A tyrosine on a loop of the target, a NUDIX domain-containing protein from Marinicauda, marked the site addressed by a 94-residue helical minibinder. Near it lay a cluster of glutamates, while another loop presented a phenylalanine.

The target sequence was: MTLGVRVLATDSEGRICLVRHSYIDGWHLPGGGVERDEDVSLSAEREVAEEAGLSPEPGSLTLAGVYRNPTFRGDHIVLFYLHSWVTCAAKEDGEITDRIWADPGRLPQDTSPATRRRIDEYRSAGNPARDW

The starting binder sequence was: LSDEERFERAKRVMLELYLQRFGEEDRDYYRVMVQGIFETPEARRFYDYLVRLGIERMSREELGQKFRRFVYRFMRMASEDSLALFKRRLEEAQ

Predicted complex (target, then binder):
Amino acid sequence: MTLGVRVLATDSEGRICLVRHSYIDGWHLPGGGVERDEDVSLSAEREVAEEAGLSPEPGSLTLAGVYRNPTFRGDHIVLFYLHSWVTCAAKEDGEITDRIWADPGRLPQDTSPATRRRIDEYRSAGNPARDW
Amino acid sequence: LSDEERFERAKRVMLELYLQRFGEEDRDYYRVMVQGIFETPEARRFYDYLVRLGIERMSREELGQKFRRFVYRFMRMASEDSLALFKRRLEEAQ
């Protein structure tokens, strides 16, 4: 089984942090894989700091849901919400090519379908879907 | 070596490094999975990223780590077209 994390970070204006990778098309939530023996919340903290330059305040990651990946055997994704952070230096190895704070009512055209689904769930305060 | 030959060599090395983390029972699944991923545009773009970083100067450990991170991202972020291609490859391998 494999596990990934994603972070839906919102600023005081309700905008959402999205990132673009050098090898994957579209805008996505910051995130990555949970490493061996790594705490899931610490994985989320590490990834959002590395990709978006957001270092979560203690206790500020809120578990939003756990999703099955319907395409890849045994893979699951954990979504966290984040509202409170200290800005830090993002990783500068060229993997992340762009970062934006997006208005959820006017998302970029090439925002990934999975990202749109998570943002819709957040805005509606609905129950998490079963699949990512 | 040509660019295409370098890419083919890199794919073989990355596959070998990826499969080392699995027991014999699981290797057939992950081999087919990675081979399907290699047929997508994301894999070529990832290789181009590695070339920009200096793939020729990477240790096997560093290359393996970066490839594992790419696979994790592909699994959760790949385009719908790439996922459709991948699903078809899995079906054909069964």
């Amino acid at each position: 089984m494999t596990l990934g994390v994603r972070v839906l970070a919102t600023d005081s204006e309700g905008r959402i942090c999205l990132v673009r990778h050098s090898y994957i098309d579209g805008w996505h939530l910051p995130g990555g894989g949970v490493e061996r023996d790594e705490d899931v919340s610490l994985s989320a903290e590490r990834e959002v700091a590395e990709e978006a330059g957001l270092s979560p305040e203690p206790g500020s990651l809120t578990l939003a849901g756990v999703y099955r990946n319907p395409t890849f055997r045994g893979d699951h994704i954990v979504l966290f919400y984040l509202h409170s952070w200290v800005t830090c230096a993002a990783k500068e190895d060229g993997e992340i090519t762009d970062r934006i704070w997006a208005d959820p009512g006017r998302l970029p055209q090439d925002t990934s379908p999975a990202t749109r689904r998570r943002i819709d769930e957040y805005r509606s305060a609905g129950n998490p879907a079963r699949d990512w | 070596l040509s660019d295409e030959e370098r890419f083919e060599r890199a794919k073989r090395v990355m596959l070998e490094l990826y499969l080392q983390r699995f027991g014999e029972e699981d290797r057939d699944y992950y081999r087919v999975m990675v081979q399907g991923i290699f047929e997508t545009p994301e894999a070529r773009r990832f290789y181009d990223y590695l070339v920009r970083l200096g793939i020729e100067r990477m240790s096997r450990e560093e290359l393996g780590q970066k490839f594992r991170r790419f696979v994790y991202r592909f699994m959760r972020m790949a385009s719908e077209d790439s996922l459709a291609l991948f699903k078809r490859r899995l079906e054909e391998a069964q």

All structures and binding outcomes described here were computed, and none was tested by experiment.

In the starting model, binder helix 4 ran across the site, touching the target's Y23, its acidic cluster (E47, E51 and E95) and its F72. Helix 3 also met Y23, and helices 2 and 5 met the F72 loop. Each round altered the current lead, the best design up to that point.

Round 1 tried R to N at position 73. The binder's arginine had lain against target H21 and Y23, hydrogen bonding to both, and had formed salt bridges with the acidic cluster. Predicted binding rose, and the variant became the current lead. The asparagine kept only the hydrogen bond to Y23, but binder R69 gained a salt bridge to target E51 and settled against E95. Two bulky arginines a helical turn apart may have crowded each other at the cluster.

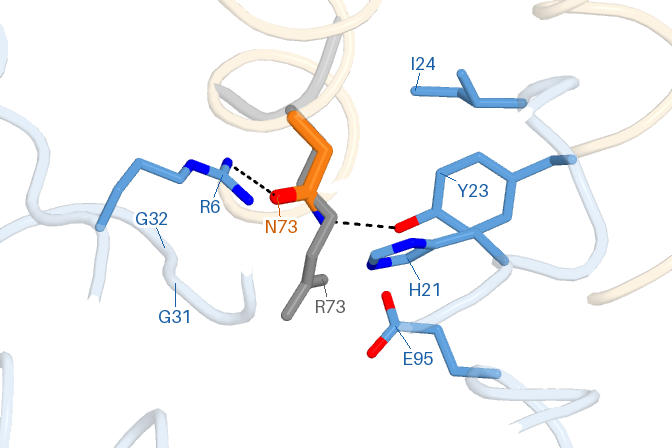
R to N at position 73, with the old side chain in gray, the new one in orange and target residues, including H21, Y23 and E95, in blue. These views use one predicted model apiece and draw its polar contacts as dashes; the text follows the consensus of the predictions, so the two can differ.

Round 2 substituted F to I at position 46, where the binder's ring had rested on target Y23. The change made little difference to modelled affinity and was not kept. Isoleucine also reached Y23, suggesting that this contact did not require an aromatic ring.

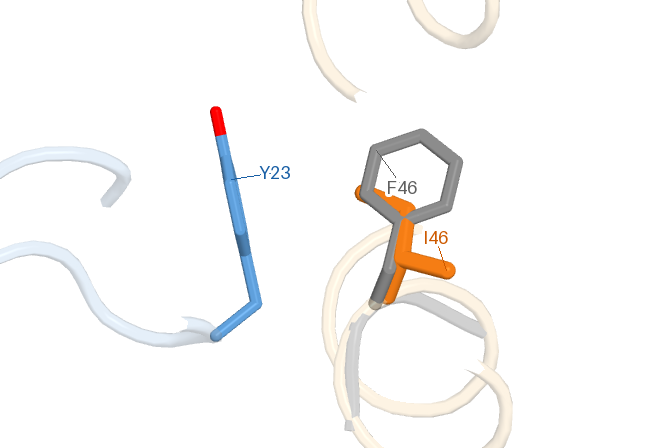
F to I at position 46, beside target Y23.

In round 3 the substitution was Y to E at position 29. The tyrosine had leaned on target R73 and hydrogen bonded to its backbone. The prediction was roughly affinity-neutral, so the tyrosine stayed. Glutamate formed a salt bridge with the same arginine, apparently trading one kind of interaction for another of similar worth.

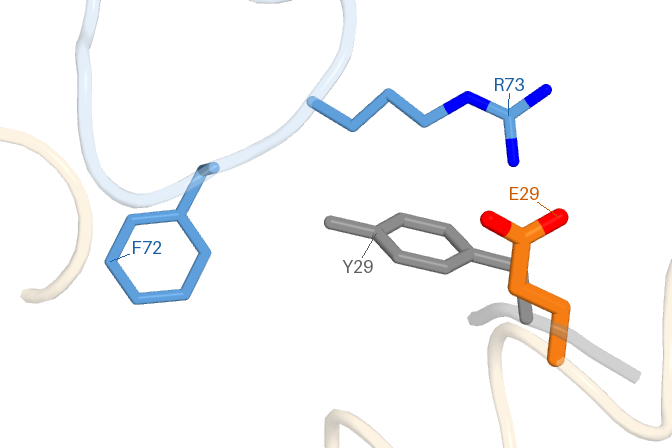
Y to E at position 29, with target F72 and R73.

Round 4 concerned K to M at position 87, where the lysine had touched target T71. Computed binding held, and the current lead was retained. Methionine touched T71 as well, so the contact probably depended on the side chain's nonpolar length more than its charge.

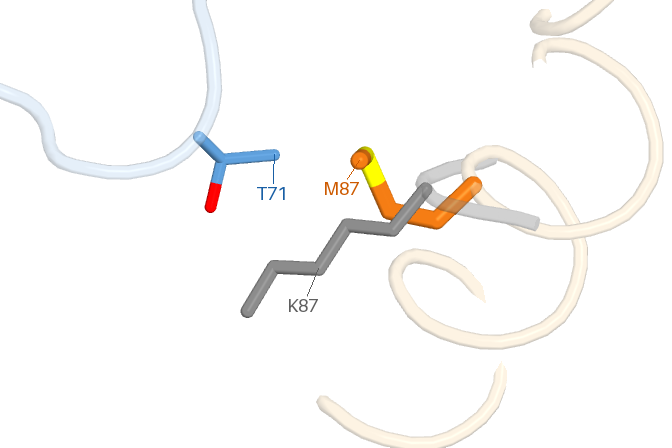
K to M at position 87, beside target T71.

Round 5 tried F to I at position 70, another binder ring lying against target Y23. Binding stayed about level in the model, and the substitution was set aside. Isoleucine maintained the contact. Nearby, binder L53 met target D93 and binder N73 moved against Y23, while binder Y49 lost its hydrogen bond to the D93 backbone. These gains and losses may have cancelled.

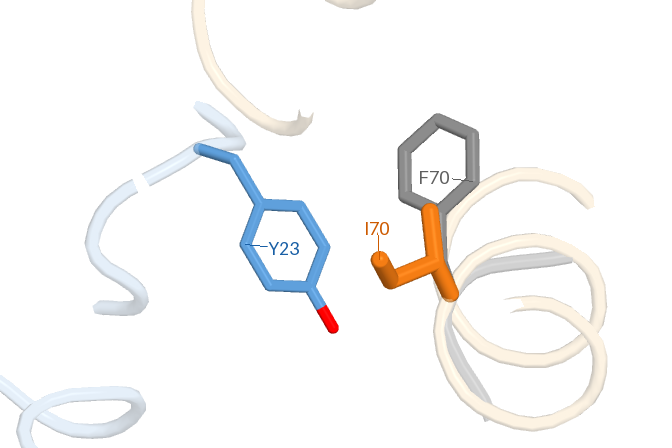
F to I at position 70, beside target Y23.

Round 6 substituted R to H at position 76. The arginine had contacted target G4 and I77 and formed a salt bridge with D75. This change increased the binder's predicted affinity and was carried forward. Histidine preserved the G4 and I77 contacts, lay against target R6 and hydrogen bonded to both R6 and D75, while its backbone bonded to target W132. Binder R69 no longer rested on E95, although their salt bridge remained. A compact, largely neutral ring that can donate and accept hydrogen bonds plausibly suited a spot bordered by both a basic and an acidic residue.

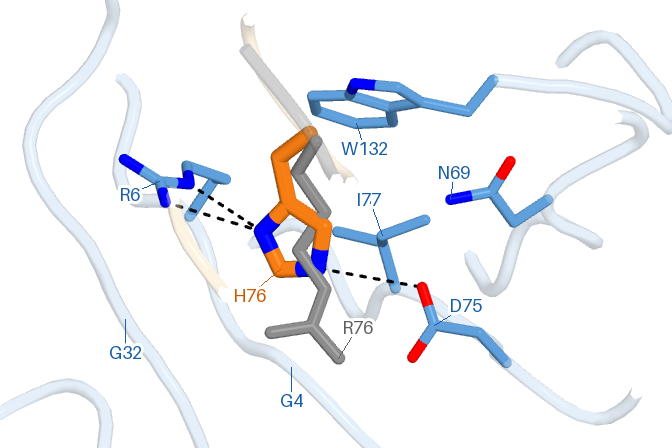
R to H at position 76, with target G4, R6, D75, I77 and W132.

Round 7 combined F to D at position 46, R to M at position 69 and K to E at position 87. Binder F46 had touched target Y23, and K87 target T71. Binder R69 had paired with the acidic cluster, despite the nearby positive charges of target R46 and K91. The set was predicted to be strongly affinity-reducing and was discarded. The binder could not be placed reliably, so no new contacts could be read. Removing a cation and adding carboxylates near a partly acidic site was a likely cause, though no single substitution could be blamed.

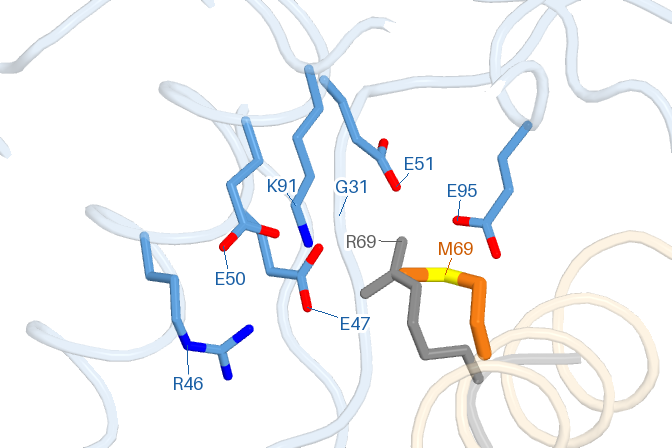
R to M at position 69, with target R46, E47, E51, K91 and E95.

Round 8 brought together M to R at position 33, E to V at position 42 and F to H at position 74. Binder M33 and F74 had flanked target F72, and E42 had touched target I24. Computed binding worsened greatly, and none was kept. In the binder, R33 still reached F72, V42 shifted to Y23, and H74 left F72 and only grazed I24. Binder L83 also lost F72, and H76 lost its hydrogen bond to target R6. Polar groups may have disrupted the hydrophobic surround of F72, but the individual effects were not separable.

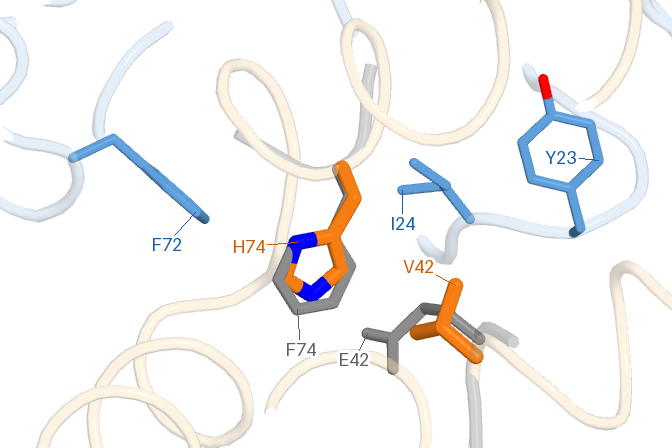
E to V at position 42 and F to H at position 74, with target Y23, I24 and F72.

Round 9 tried Y to W at position 49, F to M at position 70 and M to V at position 75. Binder Y49 had contacted target Y23, G94 and E95 and hydrogen bonded to the side chain and backbone of D93. F70 had touched Y23, and M75 had lain against target F72 and D75, its backbone bonded to N69. Modelled binding dropped, so the current lead stood. Most of these contacts survived, but tryptophan lost the bond to the D93 side chain and valine fell short of D75. Binder H76 also lost target G4 and R6. Together, these losses may have outweighed a new salt bridge from binder D26 to target R73 and closer contact between binder R69 and E95.

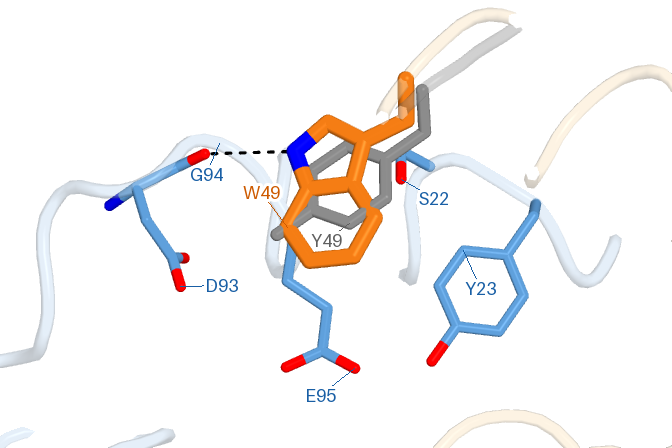
Y to W at position 49, with target Y23, D93, G94 and E95.

Round 10 substituted M to W at position 33, E to Y at position 42 and R to K at position 45. The methionine had touched target F72 and the glutamate I24. The arginine had lain along target Y23, bonded to its backbone and paired with D25. These changes sharply decreased predicted affinity and were dropped. Each new residue kept its predecessor's partners, although lysine lacked the backbone bond. Binder H76 lost contacts with target G4, R6 and W132, while binder R69 and L83 gained packing against E95 and T71, respectively. The larger rings may have shifted the binder, but the contacts did not fully explain so large a fall.

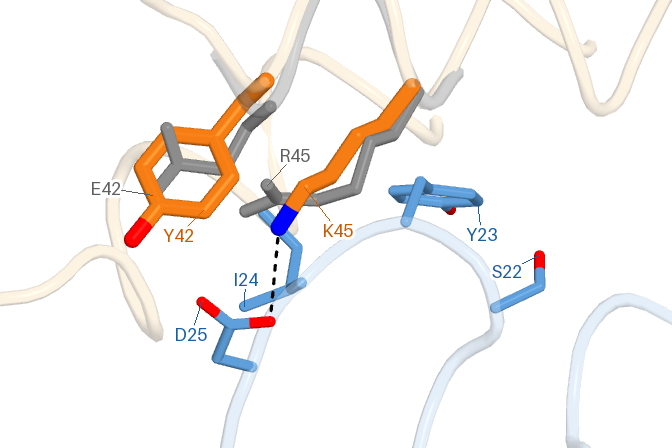
R to K at position 45 and E to Y at position 42, with target Y23, I24 and D25.

Round 11 combined N to K at position 73, F to V at position 86 and L to M at position 90. In the current lead, N73 had hydrogen bonded to target R6 and Y23, F86 had covered T71 and F72, and L90 had merely brushed T71. The prediction was affinity-enhancing, and all three were carried forward. Lysine lay against target H21 and Y23, hydrogen bonded to H21 and the G31 backbone, and formed a salt bridge with E51, though it approached the positive R6. V86 and M90 both touched F72. Elsewhere, binder D26 paired with target R73 and binder R69 rested on E95, while binder K66, F74 and H76 lost target D93, F72 and G4, respectively. A slimmer cation may have fitted where arginine had been crowded, but the repacking around F72 could equally have been responsible.

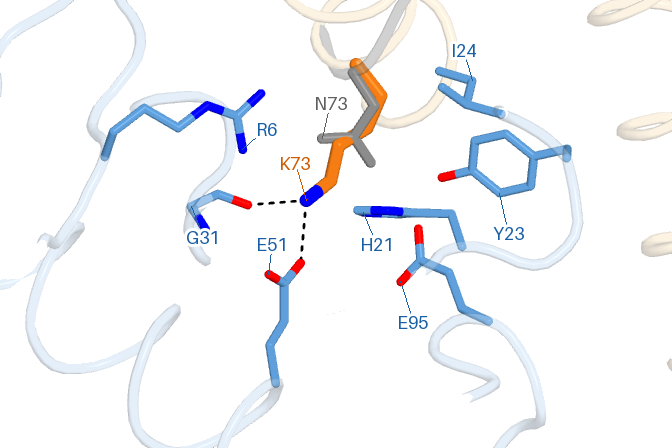
N to K at position 73, with target R6, H21, Y23, G31 and E51.

Round 12 concerned F to N at position 46, where the ring still rested on target Y23. Predicted binding held, and phenylalanine was retained. Asparagine touched Y23 too, and binder K66 and F74 regained target D93 and F72. Even a small polar side chain seemed adequate here.

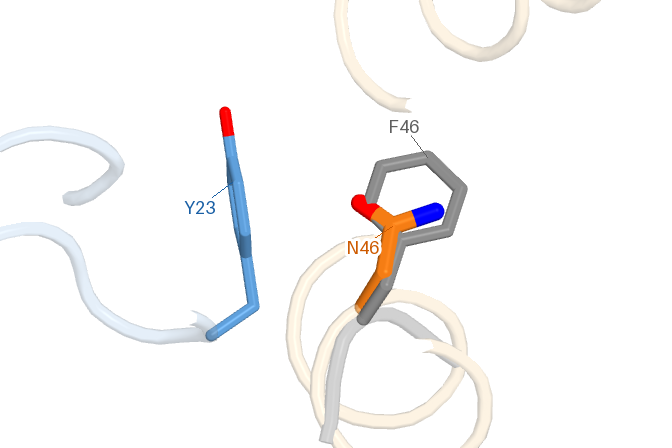
F to N at position 46, beside target Y23.

Round 13 tried F to L at position 46, replacing the same contact with target Y23. Binding remained steady in the model, leaving the current lead in place. Leucine met Y23 with no changes elsewhere, further evidence of a tolerant position.

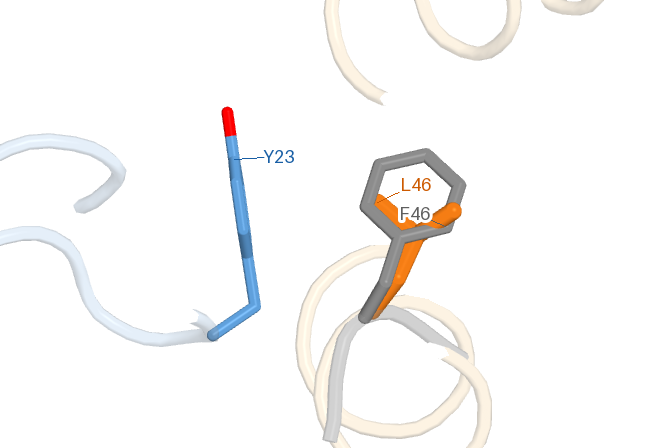
F to L at position 46, beside target Y23.

Round 14 substituted R to M at position 45. The arginine had lain along target Y23, with a hydrogen bond to its backbone and a salt bridge to D25. The change left computed affinity much as it was and was not adopted. Methionine kept only the packing against Y23, and binder K73 no longer sat close to target R6. Either the polar contacts contributed little, or reduced repulsion made up for their loss.

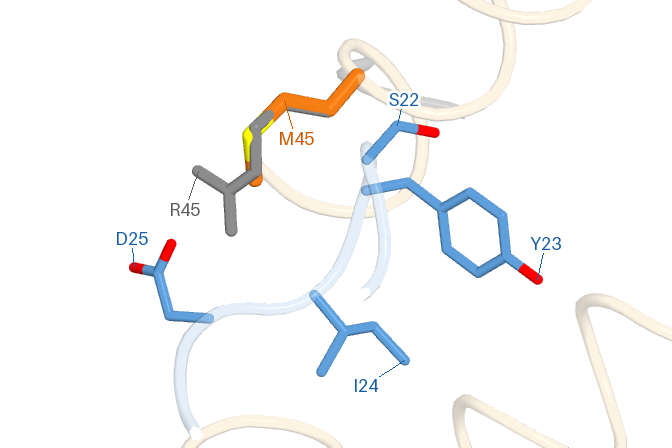
R to M at position 45, with target Y23 and D25.

In round 15 the substitution was E to Q at position 42, where the glutamate had touched target I24. It was modelled as affinity-neutral and was not kept. Glutamine stayed against I24, suggesting that the charge was dispensable. Binder H76 regained its backbone bond to target W132, while binder R45 lost its bond to the Y23 backbone.

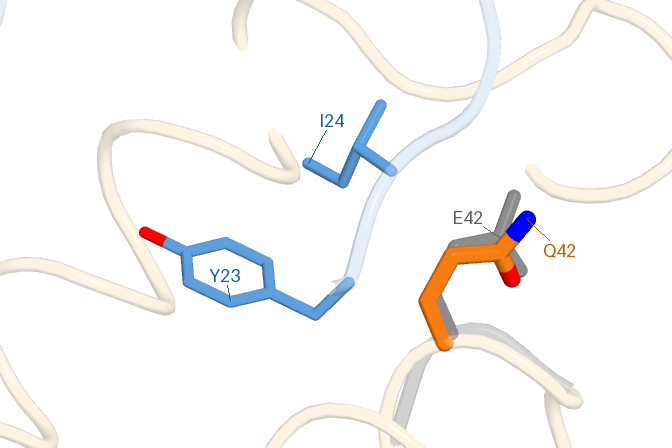
E to Q at position 42, with target Y23 and I24.

Round 16 concerned K to H at position 87, where the lysine by then had no persistent contact with the target. Expected binding held, and the current lead was unchanged. Histidine found no lasting partner either, which probably explained the indifference.

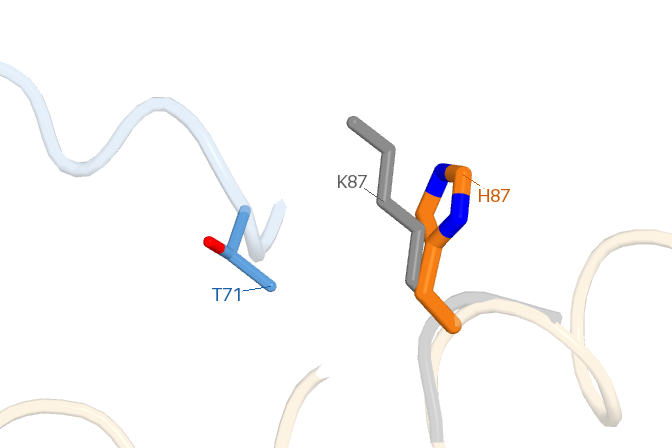
K to H at position 87, with target T71.

The best design overall was the one from round 11. Relative to the start, it carried R to K at position 73, R to H at position 76, F to V at position 86 and L to M at position 90. Its predicted binding was far better than that of the starting binder, and its interface was modelled with confidence.

Its sequence was: LSDEERFERAKRVMLELYLQRFGEEDRDYYRVMVQGIFETPEARRFYDYLVRLGIERMSREELGQKFRRFVYKFMHMASEDSLALVKRRMEEAQ

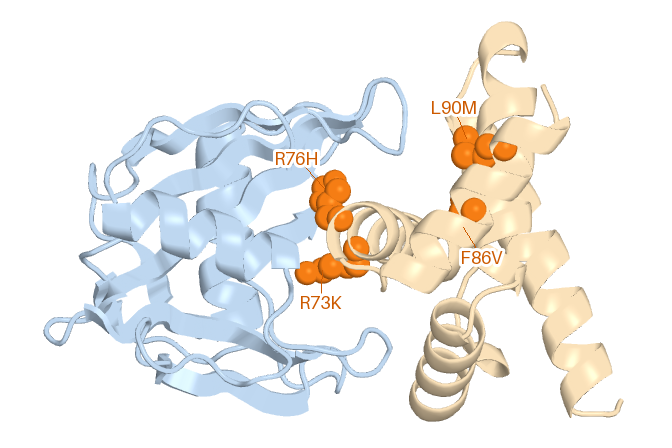
The whole final complex, with the target in pale blue, the binder in pale orange and the side chains that differ from the start as orange spheres.

Against this target, the predictions favored a binder whose helix 4 supplied positive charge to the acidic cluster, with arginine at position 69 and lysine at 73. Arginine was not always preferred, since asparagine outranked it at 73, as did histidine at 76, where the ring hydrogen bonded to target D75 and touched I77. Around this polar centre, binder Y49 and F70 lay against target Y23, binder Y72 met T2 and G33, and binder M77 lodged among R6, H21, I24 and H28, although positions 72 and 77 were never varied. Target F72 was enclosed by nonpolar side chains at binder positions 33, 75, 83, 86 and 90.

Binder positions 29, 42, 45, 46, 70 and 87 accepted the single substitutions tried with little predicted effect. The predictions disfavored combinations that removed the charge at 69 while adding acids, put polar residues around target F72, or introduced larger rings at 33, 42 or 49 alongside other changes. Each of those warnings applied to a group of substitutions, and in every such group that could be modelled reliably, binder H76 had also lost part of its hold on the target.